The binder covers a largely helical surface of 6,7-dimethyl-8-ribityllumazine synthase from Verrucomicrobiota, where exposed hydrophobic side chains lie among polar and acidic ones beside a short loop. It is a nanobody (VHH), and both chains are numbered sequentially as shown, without an antibody numbering scheme.

Target sequence: MSSQLPPRPESCTTPWRVAIVASLYNPIWVEGLVSHFESELRLICPQAKVQIHRVPGSFELPLAVELLAASREVDAVAAFGVLLNGETAHATLVAQAVTHALLESSLKHHLPVLHEVLLVQGEAQAAARCLEADLNRGTEAARAAVRMLRTVEGLRLPHPSQNA

Starting nanobody: QVQLVESGGGLVQAGGSLRLSCAASGFTVNDYLMYWYRQAPGKEREWVAAILPGTDITEYADSVKGRFTISRDNAKNTVYLQMNSLKPEDTAVYYCYVIVERQYWGQGTQVTVSA

Predicted structure:
Amino acid sequence: MSSQLPPRPESCTTPWRVAIVASLYNPIWVEGLVSHFESELRLICPQAKVQIHRVPGSFELPLAVELLAASREVDAVAAFGVLLNGETAHATLVAQAVTHALLESSLKHHLPVLHEVLLVQGEAQAAARCLEADLNRGTEAARAAVRMLRTVEGLRLPHPSQNA
Amino acid sequence: QVQLVESGGGLVQAGGSLRLSCAASGFTVNDYLMYWYRQAPGKEREWVAAILPGTDITEYADSVKGRFTISRDNAKNTVYLQMNSLKPEDTAVYYCYVIVERQYWGQGTQVTVSA
């Protein structure tokens, strides 16, 4: 029937610094993702410090992400874009290039990069993933962000640090 | 406190028109992405329309494109859904929706389109 999102992680008090980079292209879908991501993140981590940056389109996401990751002033970056498959053959090429570049920045800087650059088949799929209240990809990404922040923190410490 | 109150639903003949209103309080409608959803009996809730904050950029589900128009009146802090050329398939409870710090739904307004 309907799928379910991964469970919400335990709440935390750490003032994680999270940057959002969002494409201005397809703004209704992208804003739906961003709004749900920010709402869920603030619910889990109410002391999180969130900054939002806008770029013209999905192709411009990797440079912004790379600059933020390299700055060492953020703990995670979430990238949001929506590409409609069938607009051009170009959409698939952009999605592939962006995916590779985002992963590369994450590995290079040892920093979580949440990839929510969606290639969707049409408006029904876009609404289901970007606007739907219960199964939103932005909500899912917020939960993943918190889990990855904790994972990275734990992997870097020689002894467990208790940060409840 | 955020509140959304829908009104304007009712019974209408196929081919007719209705205008739904969503009166908002506790936030400024022009600052947020505002949505209309609907739920027919026995079906999952589905998205109908959305309007972007600060602009007149709008988007619609394919099933309503060309027939429905979402708009807002900032002076009244209200979002509208103008529904024209109504079909029996449009029969549903219509909900206004916004995300501010969390998700908020209105109580819904019933629209019934008779053949």

At the outset, the nanobody's CDR1 and CDR2 loops meet target residues P27, I28, W29 and E31, while CDR3 lies against S35, H36 and S39. Aromatic side chains, mostly from the framework, gather around target L131 and A133. All structures and outcomes here are computed predictions that no measurement has verified. Each mutant is compared with the template, meaning the best design so far.

## Mutant 1: E101S

The CDR3 replacement E101S is predicted to be tolerated, with no real change in rank, so the starting design remains the template. E101 hydrogen-bonds through its backbone to target S39, whereas serine only grazes that residue. Neither the bond nor the acidic side chain appears essential.

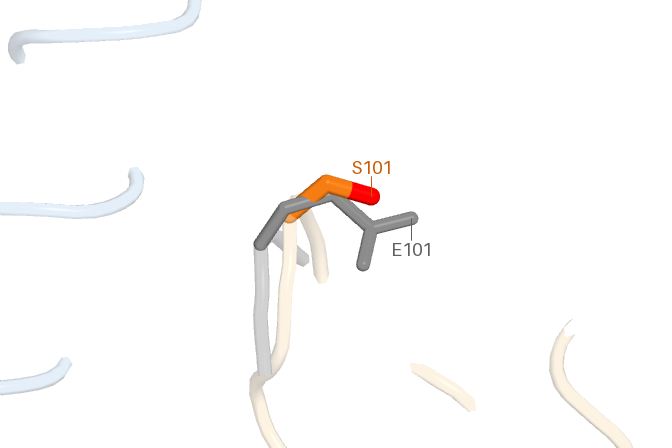
E101S, with the old side chain gray and the new one orange; target residues, blue in these close-ups, are too distant to be drawn here. Throughout, dashed lines are the polar contacts of just the one model drawn; the description keeps to bonds found in a majority of the models.

## Mutant 2: T55S

T55S, in CDR2, outperforms the template in silico and is carried forward. Neither threonine nor serine holds a lasting contact with the target. Elsewhere, binder Y37 gains a hydrogen bond to the backbone of target A133, and binder P53 settles against target E31. Removing a methyl group may help indirectly, by letting the loop adjust.

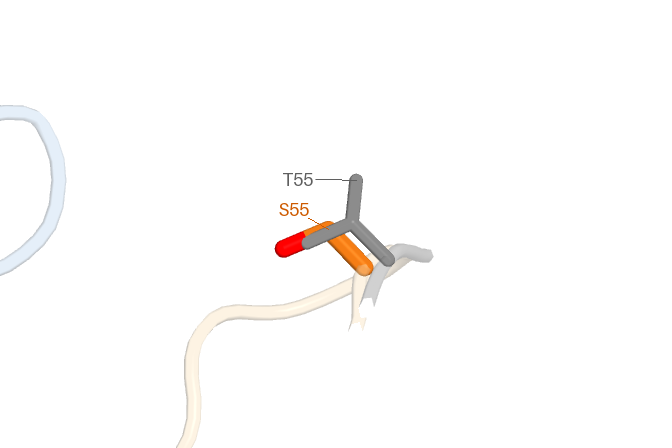
T55S, with no target residue near enough to show.

## Mutant 3: P53T

With P53T in CDR2, the modelled interaction gets weaker, and proline stays. The proline ring rests against target E31, but threonine finds no regular partner. That loss seems to outweigh a new salt bridge from binder R45 to target D134 and new packing of binder W105 against target A133.

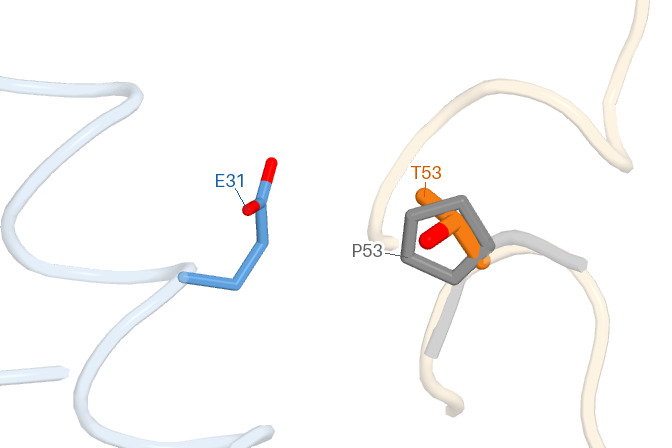
P53T beside target E31.

## Mutant 4: I57R

I57R, also in CDR2, is predicted to be severely damaging and is discarded. Isoleucine makes a nonpolar contact with target P27, whereas the arginine mutant cannot be placed reliably on the target. A long, charged side chain probably suits this hydrophobic patch poorly, although there are no dependable new contacts to confirm this.

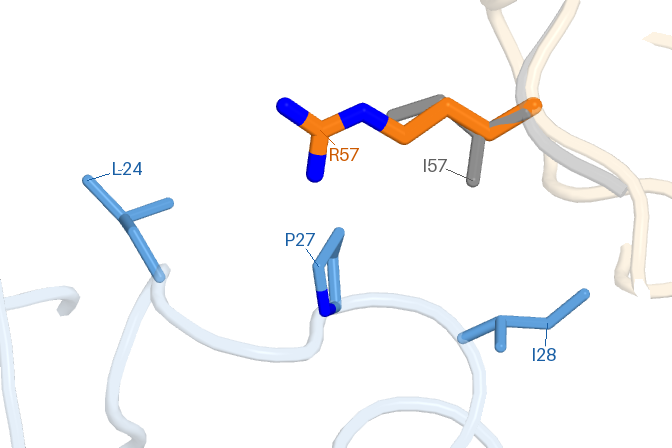
I57R laid onto the template's pose, with target L24, P27 and I28.

## Mutant 5: P53K

The CDR2 replacement P53K is predicted to boost binding, and it joins T55S in the template. Like proline, lysine lies against target E31, but it also forms a salt bridge with the carboxylate. This pairing apparently outweighs the nearby positive charge of target R54. Lysine, proline and threonine thus rank in the order of how fully they engage E31.

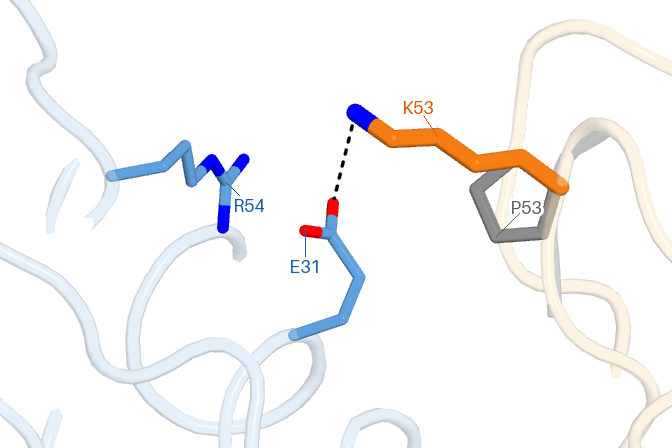
P53K with target E31 and R54.

## Mutant 6: L33F

L33F, in CDR1, ranks far lower than the template and is dropped. Leucine fits against target I28 and E31, while phenylalanine leaves the binding arrangement uncertain. Both side chains are hydrophobic, so the likely difficulty is shape: a broad, rigid ring may not fit the space that leucine occupies.

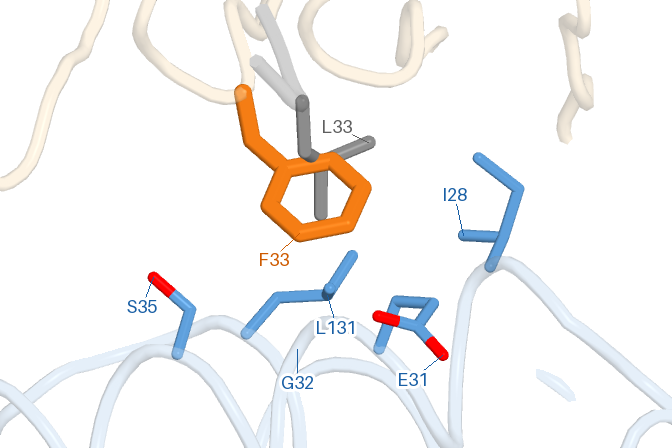
L33F among target I28, E31, G32, S35 and L131.

## Mutant 7: I99Y

Placing I99Y in CDR3 is predicted to diminish binding sharply, so isoleucine is retained. I99 lies against target S35 and H36, whereas tyrosine touches H36, S39 and A133. Binder Y37 loses its hydrogen bond to the backbone of target L131, and binder L52 leaves target P27.

Binder D62 gains a backbone hydrogen bond to target E123, and binder K53 moves clear of target R54, but these changes do not compensate. Such scattered effects suggest that the larger ring shifts the whole nanobody.

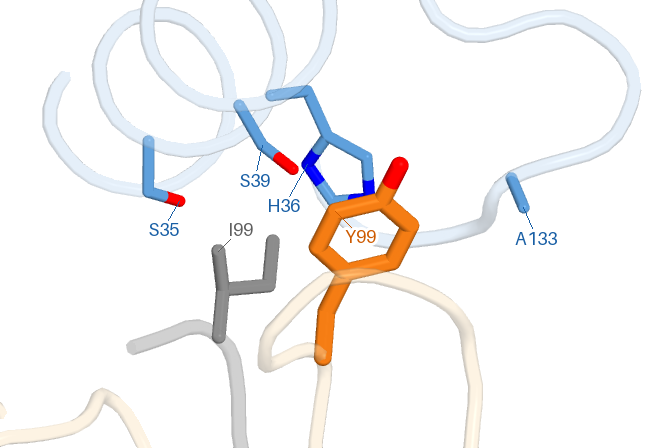
I99Y with target S35, H36, S39 and A133.

## Mutant 8: N30D

N30D, in CDR1, ranks about level with the template and is not adopted. Neither asparagine nor aspartate consistently reaches the target, which probably explains why the added negative charge matters so little.

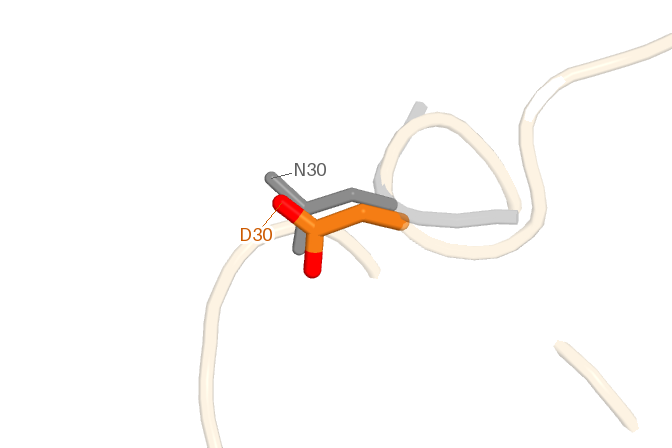
N30D, with no target residue within drawing distance.

## Mutant 9: E101S

E101S, now made alongside T55S and P53K, is predicted to be advantageous and enters the template. As before, this CDR3 position gives up its backbone hydrogen bond to target S39 for a glancing contact. This time, binder Y35 takes over from Y37 in hydrogen-bonding to the backbone of target L131, while binder A50 and I57 lose their packing against target I28 and P27, respectively.

These contacts do not readily explain the gain. The contrast with the first mutant suggests that a replacement's value can depend on the surrounding sequence.

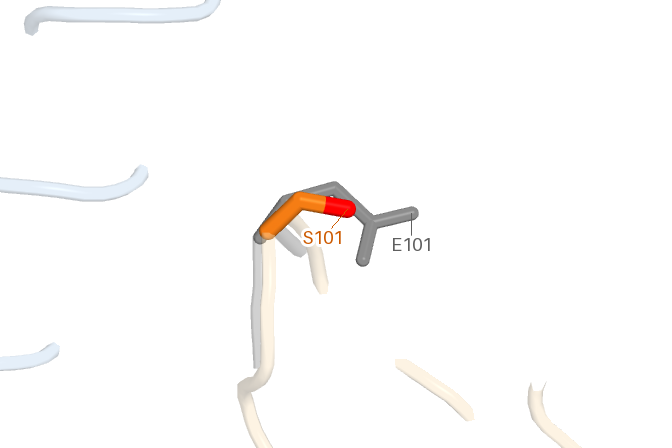
E101S, with no target residue close enough to appear.

## Mutant 10: R102S

The neighbouring CDR3 replacement R102S underperforms in silico, and arginine is kept. Both residues merely brush target S39. The hydrogen bond to target L131 passes from binder Y35 back to Y37, and binder I57 loses target I28, although binder Y37 and W47 gain packing against target E132 and W29, respectively. Any contribution from arginine seems indirect.

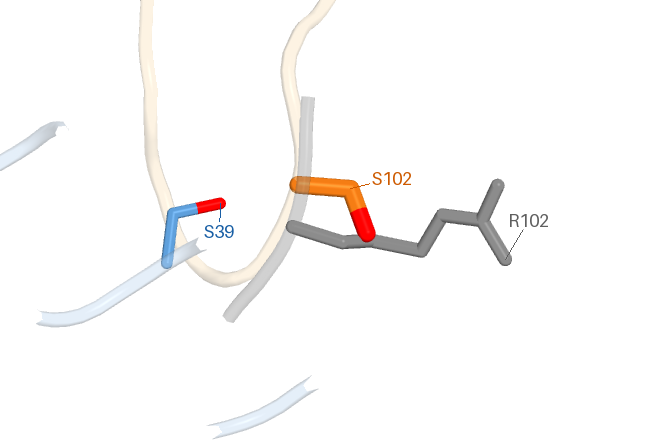
R102S near target S39.

## Mutant 11: A50K

The modelled interaction gets much weaker with A50K in CDR2, which is rejected. Alanine lightly touches target I28 and L131, but the lysine mutant has no trustworthy placement. There is probably little room between these hydrophobic residues, and burying a charge there would be costly.

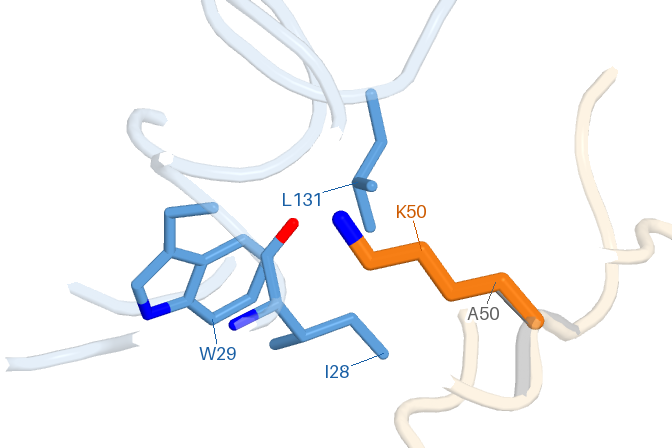
A50K laid onto the template's pose, with target I28, W29 and L131.

## Mutant 12: N30D

On the template that now includes E101S, N30D is again predicted to be tolerated without benefit, and asparagine stays. This CDR1 position still makes no persistent contact with either side chain, consistent with a place outside the interface.

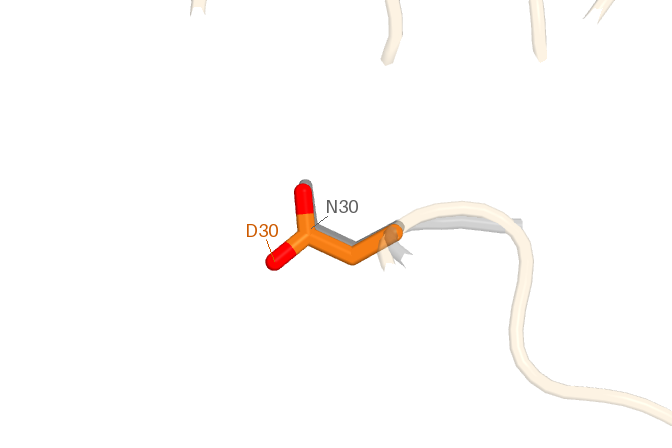
N30D, with no target residue in range to be drawn.

## Mutant 13: L52I

L52I, in CDR2, ranks lower and is set aside. Leucine and isoleucine both contact target P27, I28 and E31, so a change of partners cannot account for the result. Moving the branch closer to the backbone may make the fit less comfortable.

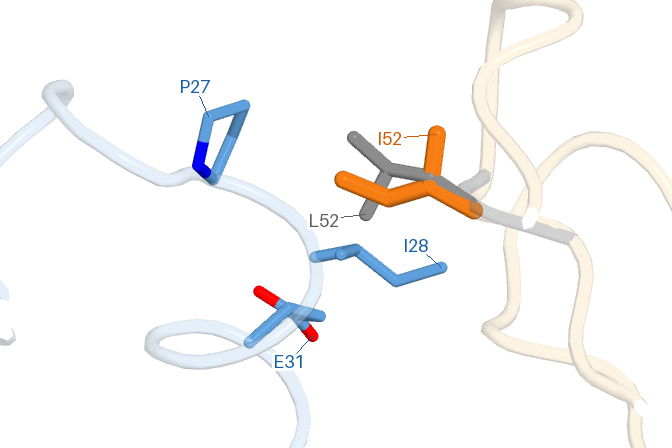
L52I against target P27, I28 and E31.

## Mutant 14: I99S

The CDR3 replacement I99S is predicted to be highly damaging, leaving the template unchanged. Serine trades isoleucine's packing against target S35 and H36 for a hydrogen bond to the S35 backbone. Binder Y37 replaces Y35 in bonding to target L131, and binder W105 meets target A133. Since both serine and tyrosine fare badly, position 99 appears to need a medium-sized nonpolar side chain.

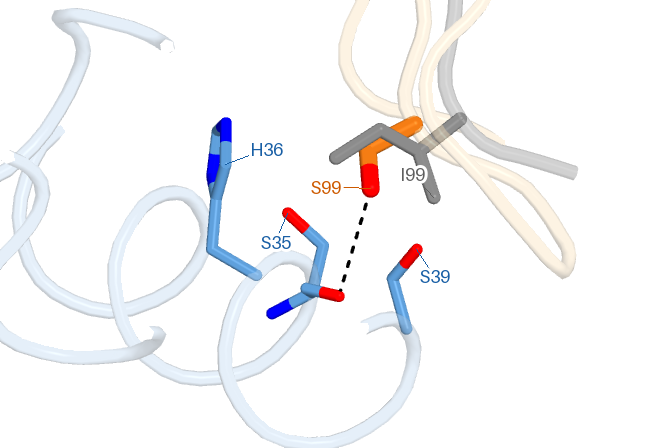
I99S with target S35, H36 and S39.

## Mutant 15: E59F

E59F, in CDR2, underperforms by a wide margin in silico and is not kept. Glutamate lies against target I28 and W29, close to the like charge of target E123. Phenylalanine removes that charge, yet no well-defined complex emerges. The ring may be too bulky for a site that accommodates a slender, flexible chain.

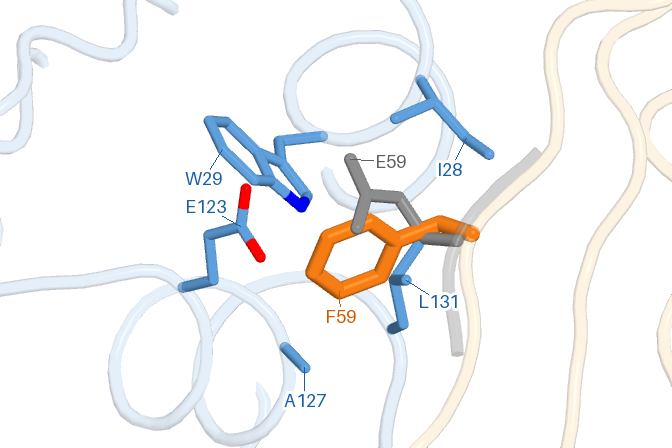
E59F among target I28, W29, E123, A127 and L131.

## Mutant 16: I57L

I57L leaves the ranking essentially unchanged, and the template keeps isoleucine at this CDR2 position. Isoleucine now contacts target I28, while leucine reaches both P27 and I28. Taken with the arginine result, this suggests that aliphatic character matters here more than exact branching.

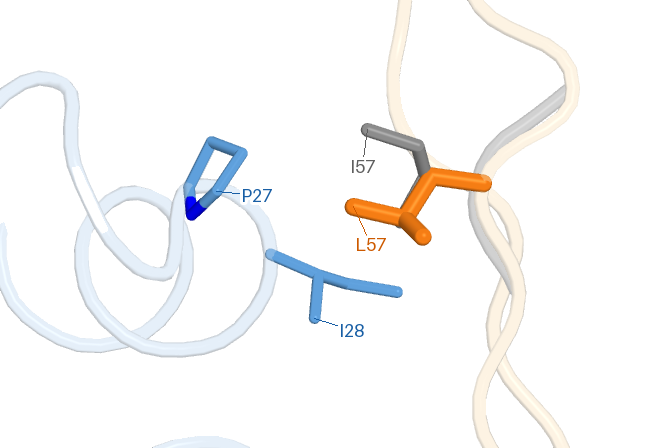
I57L beside target P27 and I28.

## Mutant 17: Y35F

In CDR1, Y35F is predicted to diminish binding, so tyrosine remains. Both rings lie against target L131, but phenylalanine lacks the hydroxyl that bonds to its backbone. Binder Y37 picks up that bond, while binder W47 loses contact with target E132. The hydroxyl at position 35 therefore seems useful even when a neighbour can stand in.

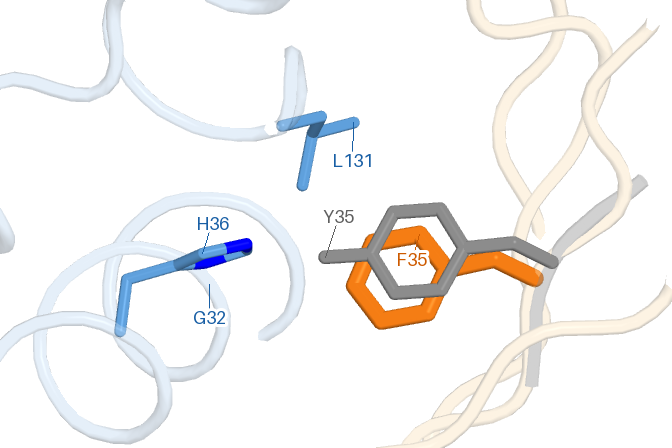
Y35F with target G32, H36 and L131.

## Mutant 18: Q103Y

Q103Y, in CDR3, ranks much lower and is discarded. Glutamine only skims target H36 and S39, and tyrosine keeps no stable contact. Binder D62 also comes near the like charge of target E123, but these modest changes leave the size of the drop unexplained.

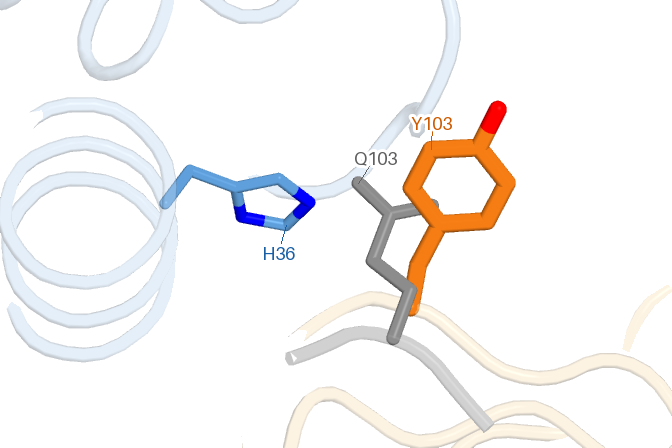
Q103Y near target H36.

## The resulting design

The best design overall is mutant 9, which carries P53K, T55S and E101S. It ranks far higher than the starting nanobody, and its interface is predicted with confidence.

Final nanobody: QVQLVESGGGLVQAGGSLRLSCAASGFTVNDYLMYWYRQAPGKEREWVAAILKGSDITEYADSVKGRFTISRDNAKNTVYLQMNSLKPEDTAVYYCYVIVSRQYWGQGTQVTVSA

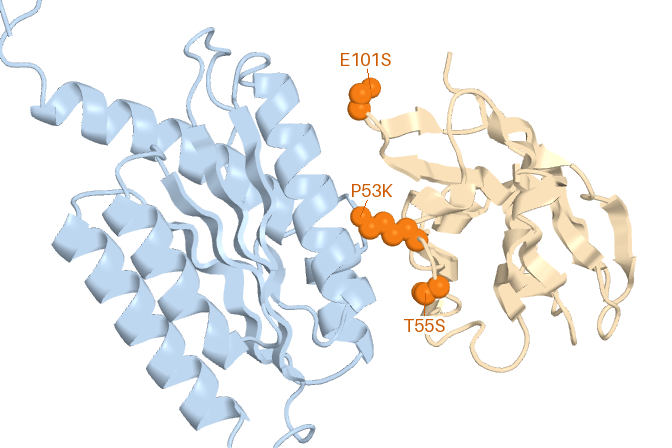
The whole final complex, with the target pale blue, the binder pale orange and the side chains changed by P53K, T55S and E101S as orange spheres.

The predictions favor a binder that covers the target's P27 and I28 patch with aliphatic side chains: leucine at binder positions 33 and 52, and isoleucine or leucine at 57. Nearby, they prefer a small alanine at 50 to lysine, and glutamate at 59 to phenylalanine. Against target S35 and H36, they favor the moderate nonpolar bulk of binder I99, with binder Y97 hydrogen-bonding to H36.

Around target L131, the modelled interface relies on aromatic residues. Binder W47 supplies packing, while Y35 and Y37 bond to the backbones of target L131 and A133. Acidic target residues are met by lysines, binder K53 pairing with E31 and binder K65 with E123. The roles of binder Y37, W47, K65 and Y97 rest on contacts alone, since none is replaced.

Away from the main contacts, the predictions favor serine at binder position 55, serine at 101 in this background, and retention of R102 and Q103. Above all, they argue against aromatic rings at 33, 59, 99 and 103, long positive side chains at 50 and 57, and giving up the packing at 99 for a single hydrogen bond.